Student: The target is L antigen family member 3 from Bdelloidea: MDFACELNIPLLTTRHAEIVYNTVRIDREPKKNVQRIEKLNNNVLNVRFEAEEAKFIRVAVESYLEKINSILRTIQRFDPNL

The starting antibody Fv is: VH: QVQLQESGPGLVKPSETLSLTCTVSGFSDSRQLFHWVRQAPGKGLEWLGVISTQGNTKYNTPFTSRLTISVDTSKNQFSLKLSSVTAADTAVYYCARMIYIGLDHWGQGTLVTVSS VL: EIVLTQSPDFQSVTPKEKVTITCRASQSVGRYLHWYQQKPDQSPKLLIKHAKTLHSGIPSRFSGSGSGTDFTLTINSLEAEDAATYYCQQMDDLPVTFGQGTKLEIK

Structure prediction before any mutation:
């Protein structure tokens, strides 16, 4: 794999991080051109993307962050005292 | 693998309280949100409210004085009570789960008829 | 409260045709709009989440588009099993609301 991107995403609380982590893992899409590996450490979500071309990583990262934003907005609307 | 099933009386008299239970397989400590939605015969879907596994609730505005949603994590159940029912409350009642993106699992629904 | 208005209310369609259903919100909901399919005597089933993301297990002939106030559900090549009522739903603001539904029948 010639390209990699690693993100460390701190979330507000460990509960927020657990929800995001479990939700993104359940709502997976099979991707042949990008490898994605998540780890959770307290309130920090670590995710690593690996691909043969940088454009596949860019698309994957954008999609991943969009999903996280929608999970966080849903928490804000439906479970704000999390 | 989550499955939801509604249960409760199919017939309720006017002015009484409609009481339903949703039993959930796969009830967990993960943050899940459980909704009640109803559908009057031949009509569309109407959202009633939501509860978290921690017991936090939000209700649709017309129902705030009549509706109570509760959760019993030891029994993997959440419940709906709707007081002072009328014929307008006749509907199929659904429970549904959300893991923060849409209502991805629904029960089969239970018809509740309000009639004297 | 955010009102969702679907169009059309009803459509009779020939198999293999492309079907387009619209949902218009009374105010912007961003991309927090979901689509459900409900077959007769069945509970609703999630099809599309966040305007355009296909839910797991849903056939690729279904697609969604839009953001803000105007959203579209498309069935690219209708199959007989797609005869159902389709609902849009917003979750951007409380209370959660649904469109009035669009019923598709097969000719």
């Amino acid at each position: 794999m010639d390209f990699a991107c690693e993100l460390n995403i701190p979330l507000l609380t460990t509960r927020h991080a657990e929800i995001v982590y479990n939700t993104v893992r359940i709502d997976r899409e099979p991707k042949k051109n990008v490898q994605r590996i998540e780890k959770l450490n307290n309130n920090v979500l670590n995710v690593r993307f690996e691909a043969e071309e940088a454009k596949f990583i860019r698309v994957a990262v954008e999609s991943y962050l969009e999903k996280i934003n929608s999970i966080l907005r849903t928490i804000q609307r439906f479970d704000p005292n999390l | 693998q989550v499955q939801l099933q509604e249960s409760g009386p199919g017939l309720v008299k006017p002015s009484e309280t409609l009481s339903l239970t949703c039993t959930v397989s796969g009830f967990s400590d993960s943050r899940q949100l459980f909704h009640w939605v109803r559908q009057a015969p031949g009509k569309g879907l109407e959202w009633l409210g939501v509860i978290s596994t921690q017991g936090n609730t939000k209700y649709n505005t017309p129902f705030t004085s009549r509706l109570t949603i509760s959760v019993d994590t030891s029994k993997n159940q959440f419940s709906l009570k709707l007081s002072s029912v009328t014929a307008a409350d006749t509907a199929v009642y659904y429970c549904a789960r959300m893991i923060y993106i849409g209502l991805d699992h629904w029960g089969q629904g239970t018809l509740v008829t309000v009639s004297s | 409260e955010i009102v969702l208005t679907q169009s059309p209310d009803f459509q009779s369609v020939t198999p293999k045709e492309k079907v387009t259903i619209t949902c218009r919100a009374s105010q912007s909901v961003g991309r927090y709009l979901h689509w459900y399919q409900q077959k007769p005597d069945q509970s609703p089933k999630l099809l599309i989440k966040h305007a355009k993301t296909l839910h797991s297990g849903i056939p690729s002939r279904f697609s969604g588009s839009g953001s803000g106030t105007d959203f579209t559900l498309t069935i690219n090549s209708l199959e007989a099993e797609d005869a159902a009522t389709y609902y849009c739903q917003q979750m951007d603001d409380l209370p959660v609301t649904f469109g009035q539904g669009t019923k598709l029948e097969i000719k």

Where do they meet?

Tutor: Mostly along target helices, spanning R15 to I26 and E66 to F78, with loop residues D27, D79 and L82 alongside. These structures and outcomes are all computed predictions, not experimental measurements. Numbering is sequential along each chain; antibody residues are marked heavy or light, and the rest are the target's.

Student: What about M to V at heavy position 98 with D to Y at light position 92?

Tutor: Heavy M98 rests against target T74 and F78, while light D92 forms a salt bridge with R73 and a backbone hydrogen bond with R77. The modelled interface deteriorates. This mutant cannot be placed reliably on the target, so its contacts offer no explanation.

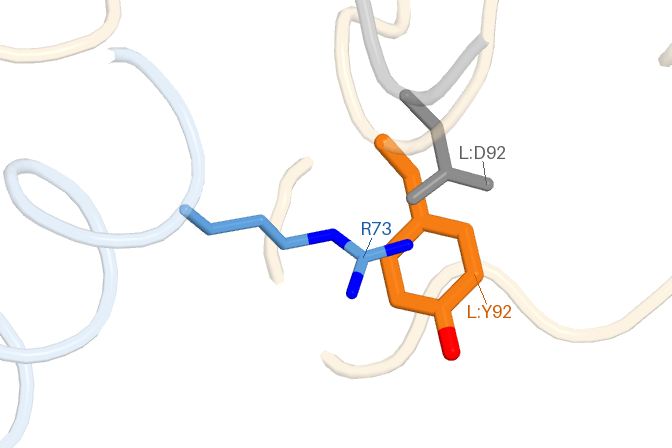
D to Y at light position 92 beside target R73, with the old side chain gray, the new orange and the target blue. Only one of the repeated predictions is pictured each time, with dashes for its possible hydrogen bonds; a bond that most other predictions lack is treated as absent in the text.

Student: And S to P at heavy position 52 with M to L at light position 91?

Tutor: Heavy S52 grazes target D79, and light M91 lies against F78. The modelled interface improves greatly, making this the parent sequence, on which further changes build. Proline presses against D79, leucine retains F78, and heavy I99 and I101 gain T23 and D27 respectively. Less flexible residues may settle the fit, though neither change can take sole credit.

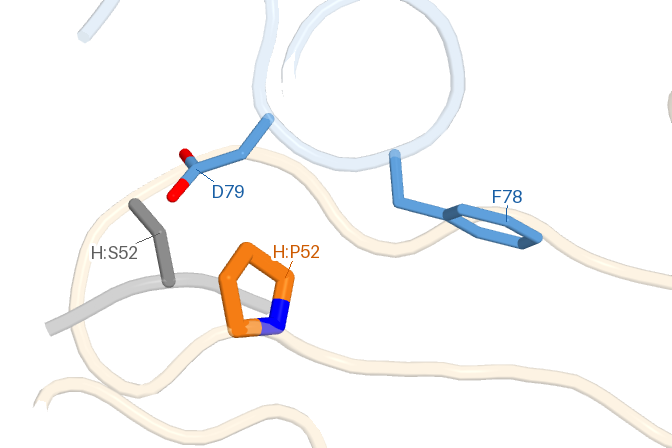
S to P at heavy position 52, with target F78 and D79.

Student: What does Y to L at heavy position 100 do?

Tutor: In the starting complex, this tyrosine contacts target I19, I71, T74 and I75, and hydrogen-bonds to T74 through backbone and to D79. The change is predicted to diminish binding sharply. Leucine only brushes T23 and I71, and heavy M98 loses T74. The site probably needs tyrosine's broad ring and hydroxyl.

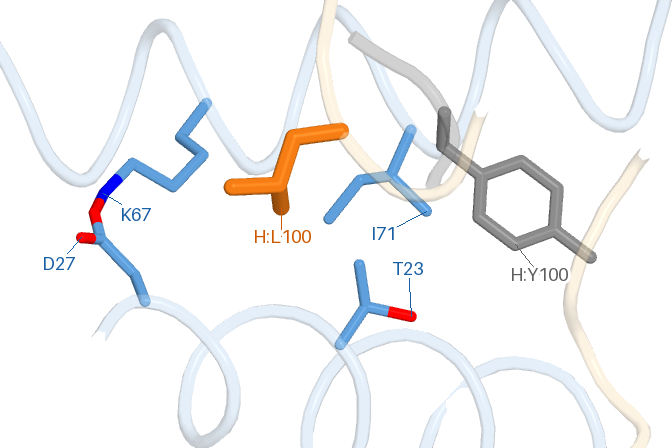
Y to L at heavy position 100 near target T23 and I71, with the old binder overlaid on the new pose.

Student: How about P to S at heavy position 52 with D to E at light position 92?

Tutor: The proline sits against target D79; the aspartate engages R73 and R77. Here the modelled interface deteriorates. Glutamate forms salt bridges with both arginines, but serine hardly reaches D79. Losing proline's fit may outweigh the extra charge pair.

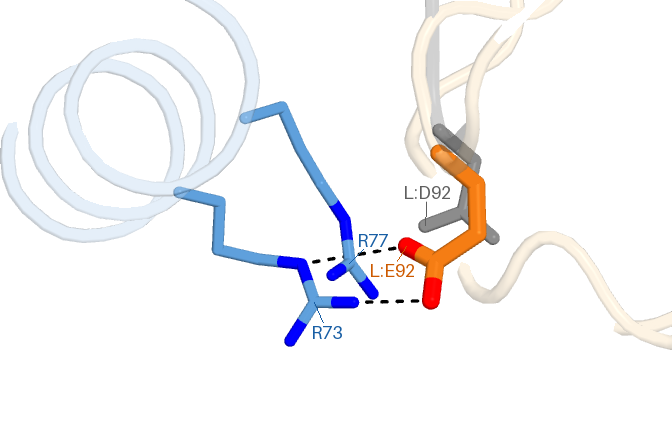
D to E at light position 92, with target R73 and R77.

Student: Suppose we take S to F at heavy position 28 and S to E at heavy position 30?

Tutor: Both serines skim target I26, and heavy S30 also skims N22. The modelled interface deteriorates badly. Phenylalanine finds no lasting partner, glutamate pairs with R15, and heavy R31 loses I19 and its salt bridge to D79. The pair may pull this loop out of position.

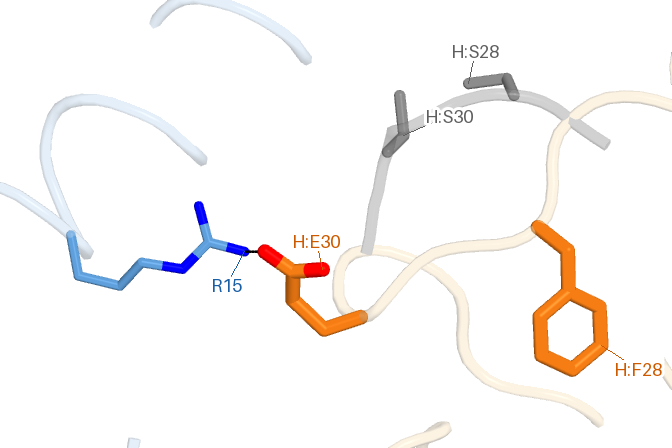
S to F at heavy position 28 and S to E at heavy position 30 with target R15, the old binder overlaid on the new pose.

Student: What of M to S at heavy position 98 with I to Y at heavy position 101?

Tutor: The methionine touches target T74 and F78; the isoleucine nestles among T23, D27, K67 and I71. This mutant is expected to diminish binding greatly. Serine makes no stable contact, and tyrosine keeps only D27, adding a hydrogen bond. Lost packing at both positions is the likely cost.

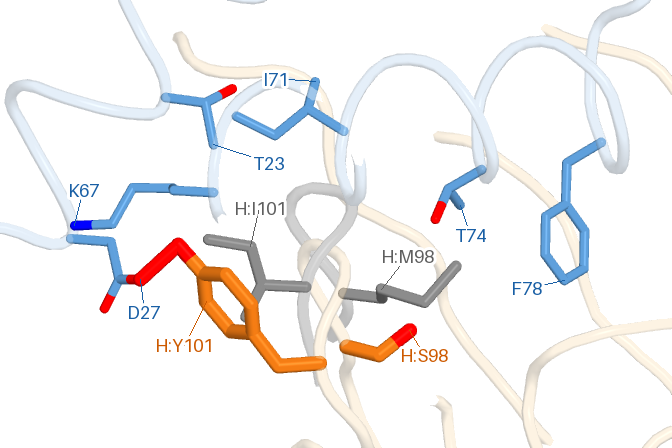
M to S at heavy position 98 and I to Y at heavy position 101, with target T23, D27, T74 and F78.

Student: And P to S at heavy position 52 with I to P at heavy position 101?

Tutor: Heavy P52 meets target D79, and heavy I101 fills that same niche. The modelled interface deteriorates severely. Serine merely grazes D79 and the new proline S70, while heavy Y100 loses its hydrogen bonds to T74 and D79. Proline's constrained backbone may distort heavy CDR3, though its effect isn't isolated.

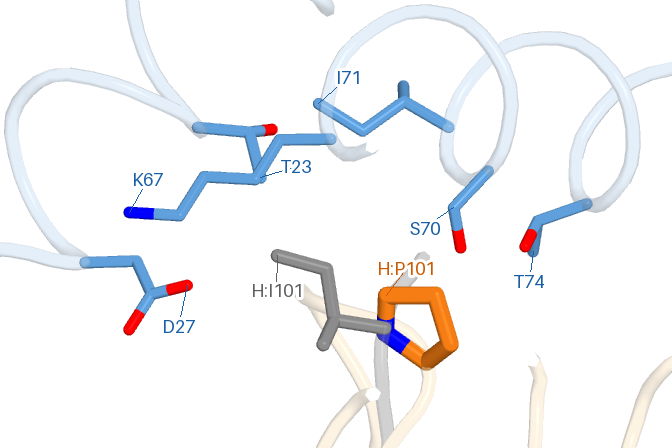
I to P at heavy position 101, with target T23, D27, S70 and T74.

Student: What happens with R to Y at heavy position 31 and T to K at heavy position 53?

Tutor: The arginine touches target I19 and L82 and pairs with D79, but lies near positively charged R15; the threonine has no regular partner. Predicted binding is essentially unchanged, so the parent sequence stays. Both new residues hydrogen-bond to D79, lysine through backbone, and tyrosine adds I75. However, heavy I99 loses T23 and I26, so gains and losses may cancel.

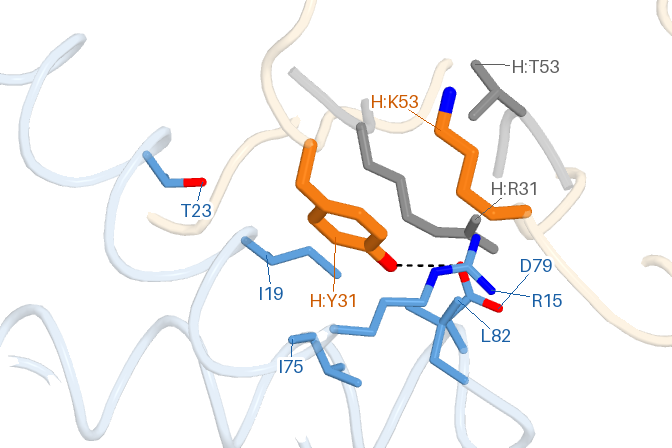
R to Y at heavy position 31 and T to K at heavy position 53, with target R15, I19, I75 and D79.

Student: How about Q to R at heavy position 54 with L to E at light position 91?

Tutor: The glutamine brushes target D79, and the leucine leans on F78. Together the changes are predicted to diminish binding. Arginine approaches R15, and glutamate sits against F78. Repulsion between arginines, a charge against a nonpolar ring, or both could be responsible.

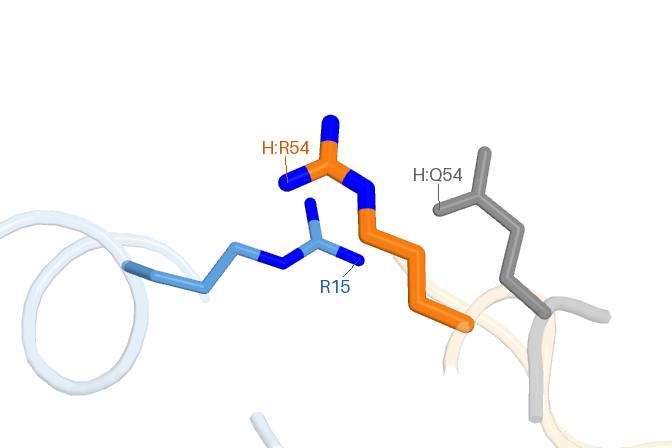
Q to R at heavy position 54, with target R15.

Student: And R to Q at light position 31 with S to E at light position 56?

Tutor: The arginine forms a salt bridge with target E66; the serine makes no consistent contact. The modelled interface holds about level, and the parent sequence stays. Glutamine only skims E66 and glutamate finds no partner, suggesting that this arginine's bridge contributes little.

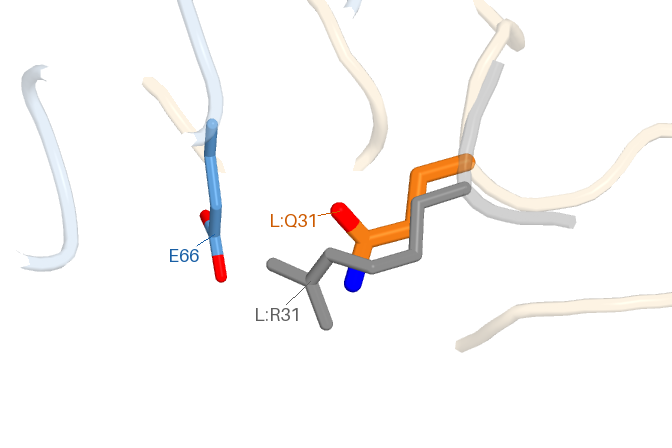
R to Q at light position 31, with target E66.

Student: What about I to L at heavy position 101?

Tutor: The isoleucine contacts target T23, D27, K67 and I71. With leucine, the modelled interface deteriorates. All four contacts survive, but heavy I99 loses T23 and heavy R31 loses L82. Isoleucine's branching near the backbone may support the surrounding fit better.

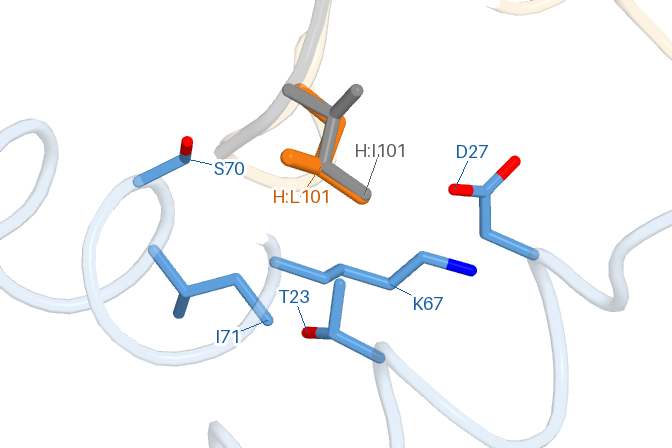
I to L at heavy position 101, with target T23, D27, K67 and I71.

Student: Suppose S to F at heavy position 30 accompanies I to F at heavy position 99?

Tutor: The serine lightly touches target N22 and I26; the isoleucine rests on T23 and I26. The pair is expected to diminish binding. Heavy F30 lies against N22 and I26, and heavy F99 keeps T23 and I26, so the contacts don't explain the decline.

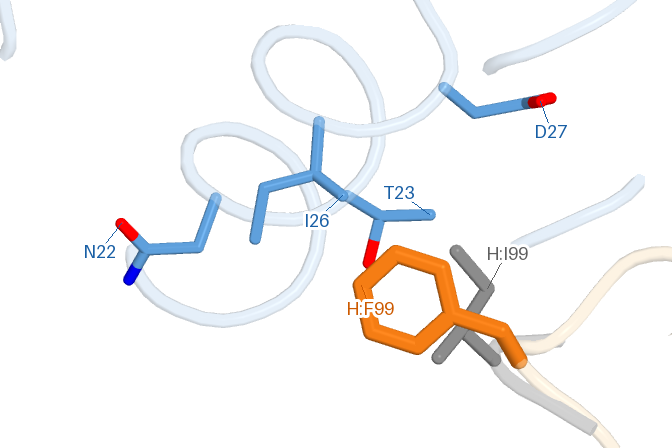
I to F at heavy position 99, with target T23 and I26.

Student: What does I to Y at heavy position 101 do alone?

Tutor: Again, isoleucine sits among target T23, D27, K67 and I71. The modelled interface deteriorates. Tyrosine contacts only D27, with a hydrogen bond, and probably fits the niche poorly. The decline is smaller than when heavy M98 also becomes serine, suggesting that the methionine matters too.

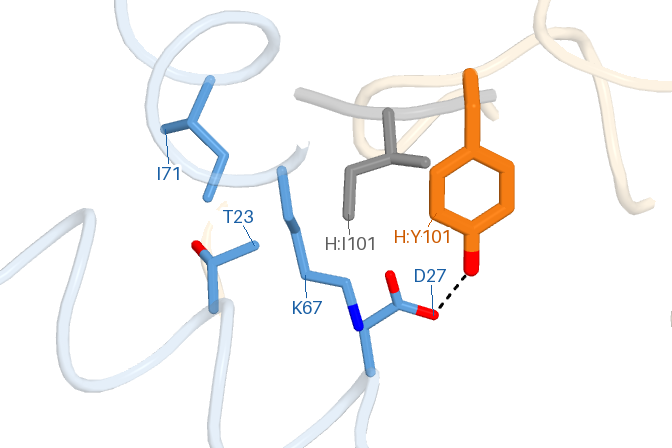
I to Y at heavy position 101, with target T23, D27, K67 and I71.

Student: And K to R at light position 49?

Tutor: This framework lysine forms a salt bridge with target D27. The change is predicted to diminish binding. Arginine keeps the bridge but approaches positively charged K67, which heavy I101 stops touching. Repulsion or crowding may be the cause.

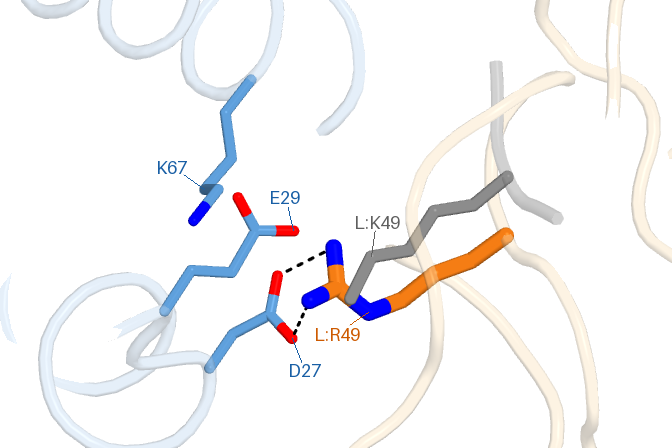
K to R at light position 49, with target D27, E29 and K67.

Student: How about R to K at light position 31?

Tutor: The arginine pairs with target E66. The modelled interface improves, and this mutant becomes the parent sequence. Lysine keeps the salt bridge and adds a hydrogen bond to S70. Its shorter reach may suit both partners, although heavy M98 loses T74, and heavy Y100 loses I71 and its backbone bond to T74.

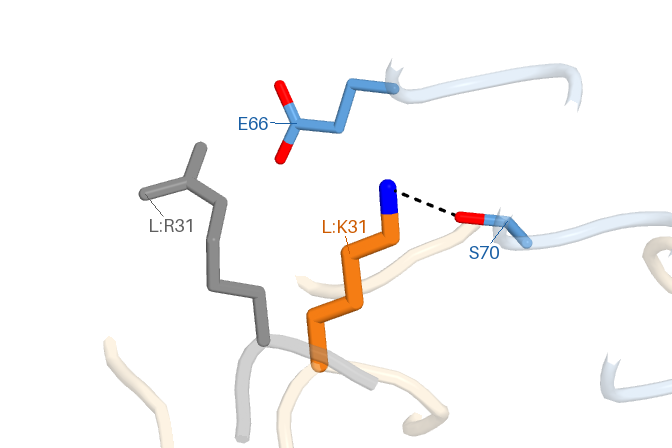
R to K at light position 31, with target E66 and S70.

Student: What of V to Y at heavy position 50 with L to P at light position 94?

Tutor: The valine now scarcely reaches target F78, while the leucine lies against it. These changes are predicted to boost binding, and both are kept. Tyrosine presses on F78 and hydrogen-bonds to its backbone; proline contacts R77 and F78. Heavy L33 and M98 lose F78, but the new arrangement may cradle it better. The two contributions can't be separated.

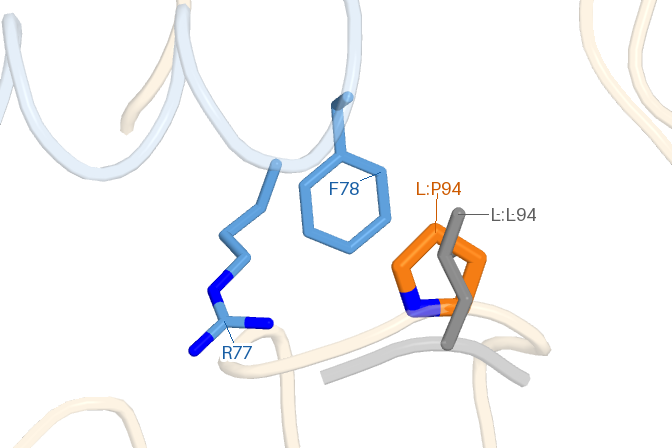
L to P at light position 94, with target R77 and F78.

Student: Which sequence comes out best overall?

Tutor: That mutant, whose confidently modelled interface improves greatly on the start. It carries heavy Y50 and P52 with light K31, L91 and P94: VH: QVQLQESGPGLVKPSETLSLTCTVSGFSDSRQLFHWVRQAPGKGLEWLGYIPTQGNTKYNTPFTSRLTISVDTSKNQFSLKLSSVTAADTAVYYCARMIYIGLDHWGQGTLVTVSS VL: EIVLTQSPDFQSVTPKEKVTITCRASQSVGKYLHWYQQKPDQSPKLLIKHAKTLHSGIPSRFSGSGSGTDFTLTINSLEAEDAATYYCQQLDDPPVTFGQGTKLEIK

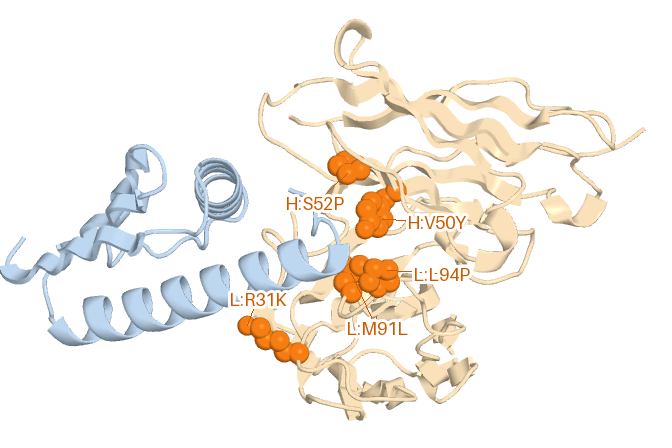
The final complex, with the target pale blue, the binder pale orange and side chains differing from the start as orange spheres.

Student: So what does this target want from a binder?

Tutor: The predictions favor closely fitted packing from heavy CDR3: tyrosine at heavy 100 against target I19, T74, I75 and D79, and isoleucine at heavy 101 against T23 and D27. Around F78 and D79 they favor uncharged residues, namely heavy Y50 and P52 and light L91 and P94, though these arrive in pairs. Nearby, they favor lysines at light 31 and 49 facing E66 and D27, with light D92 retained opposite R73.

They disfavor reshaping heavy 100 or 101 and, less certainly, shrinking heavy M98, adding positive charge near R15 or K67, or placing an acid against F78. Extra contacts alone don't reliably improve the modelled interface.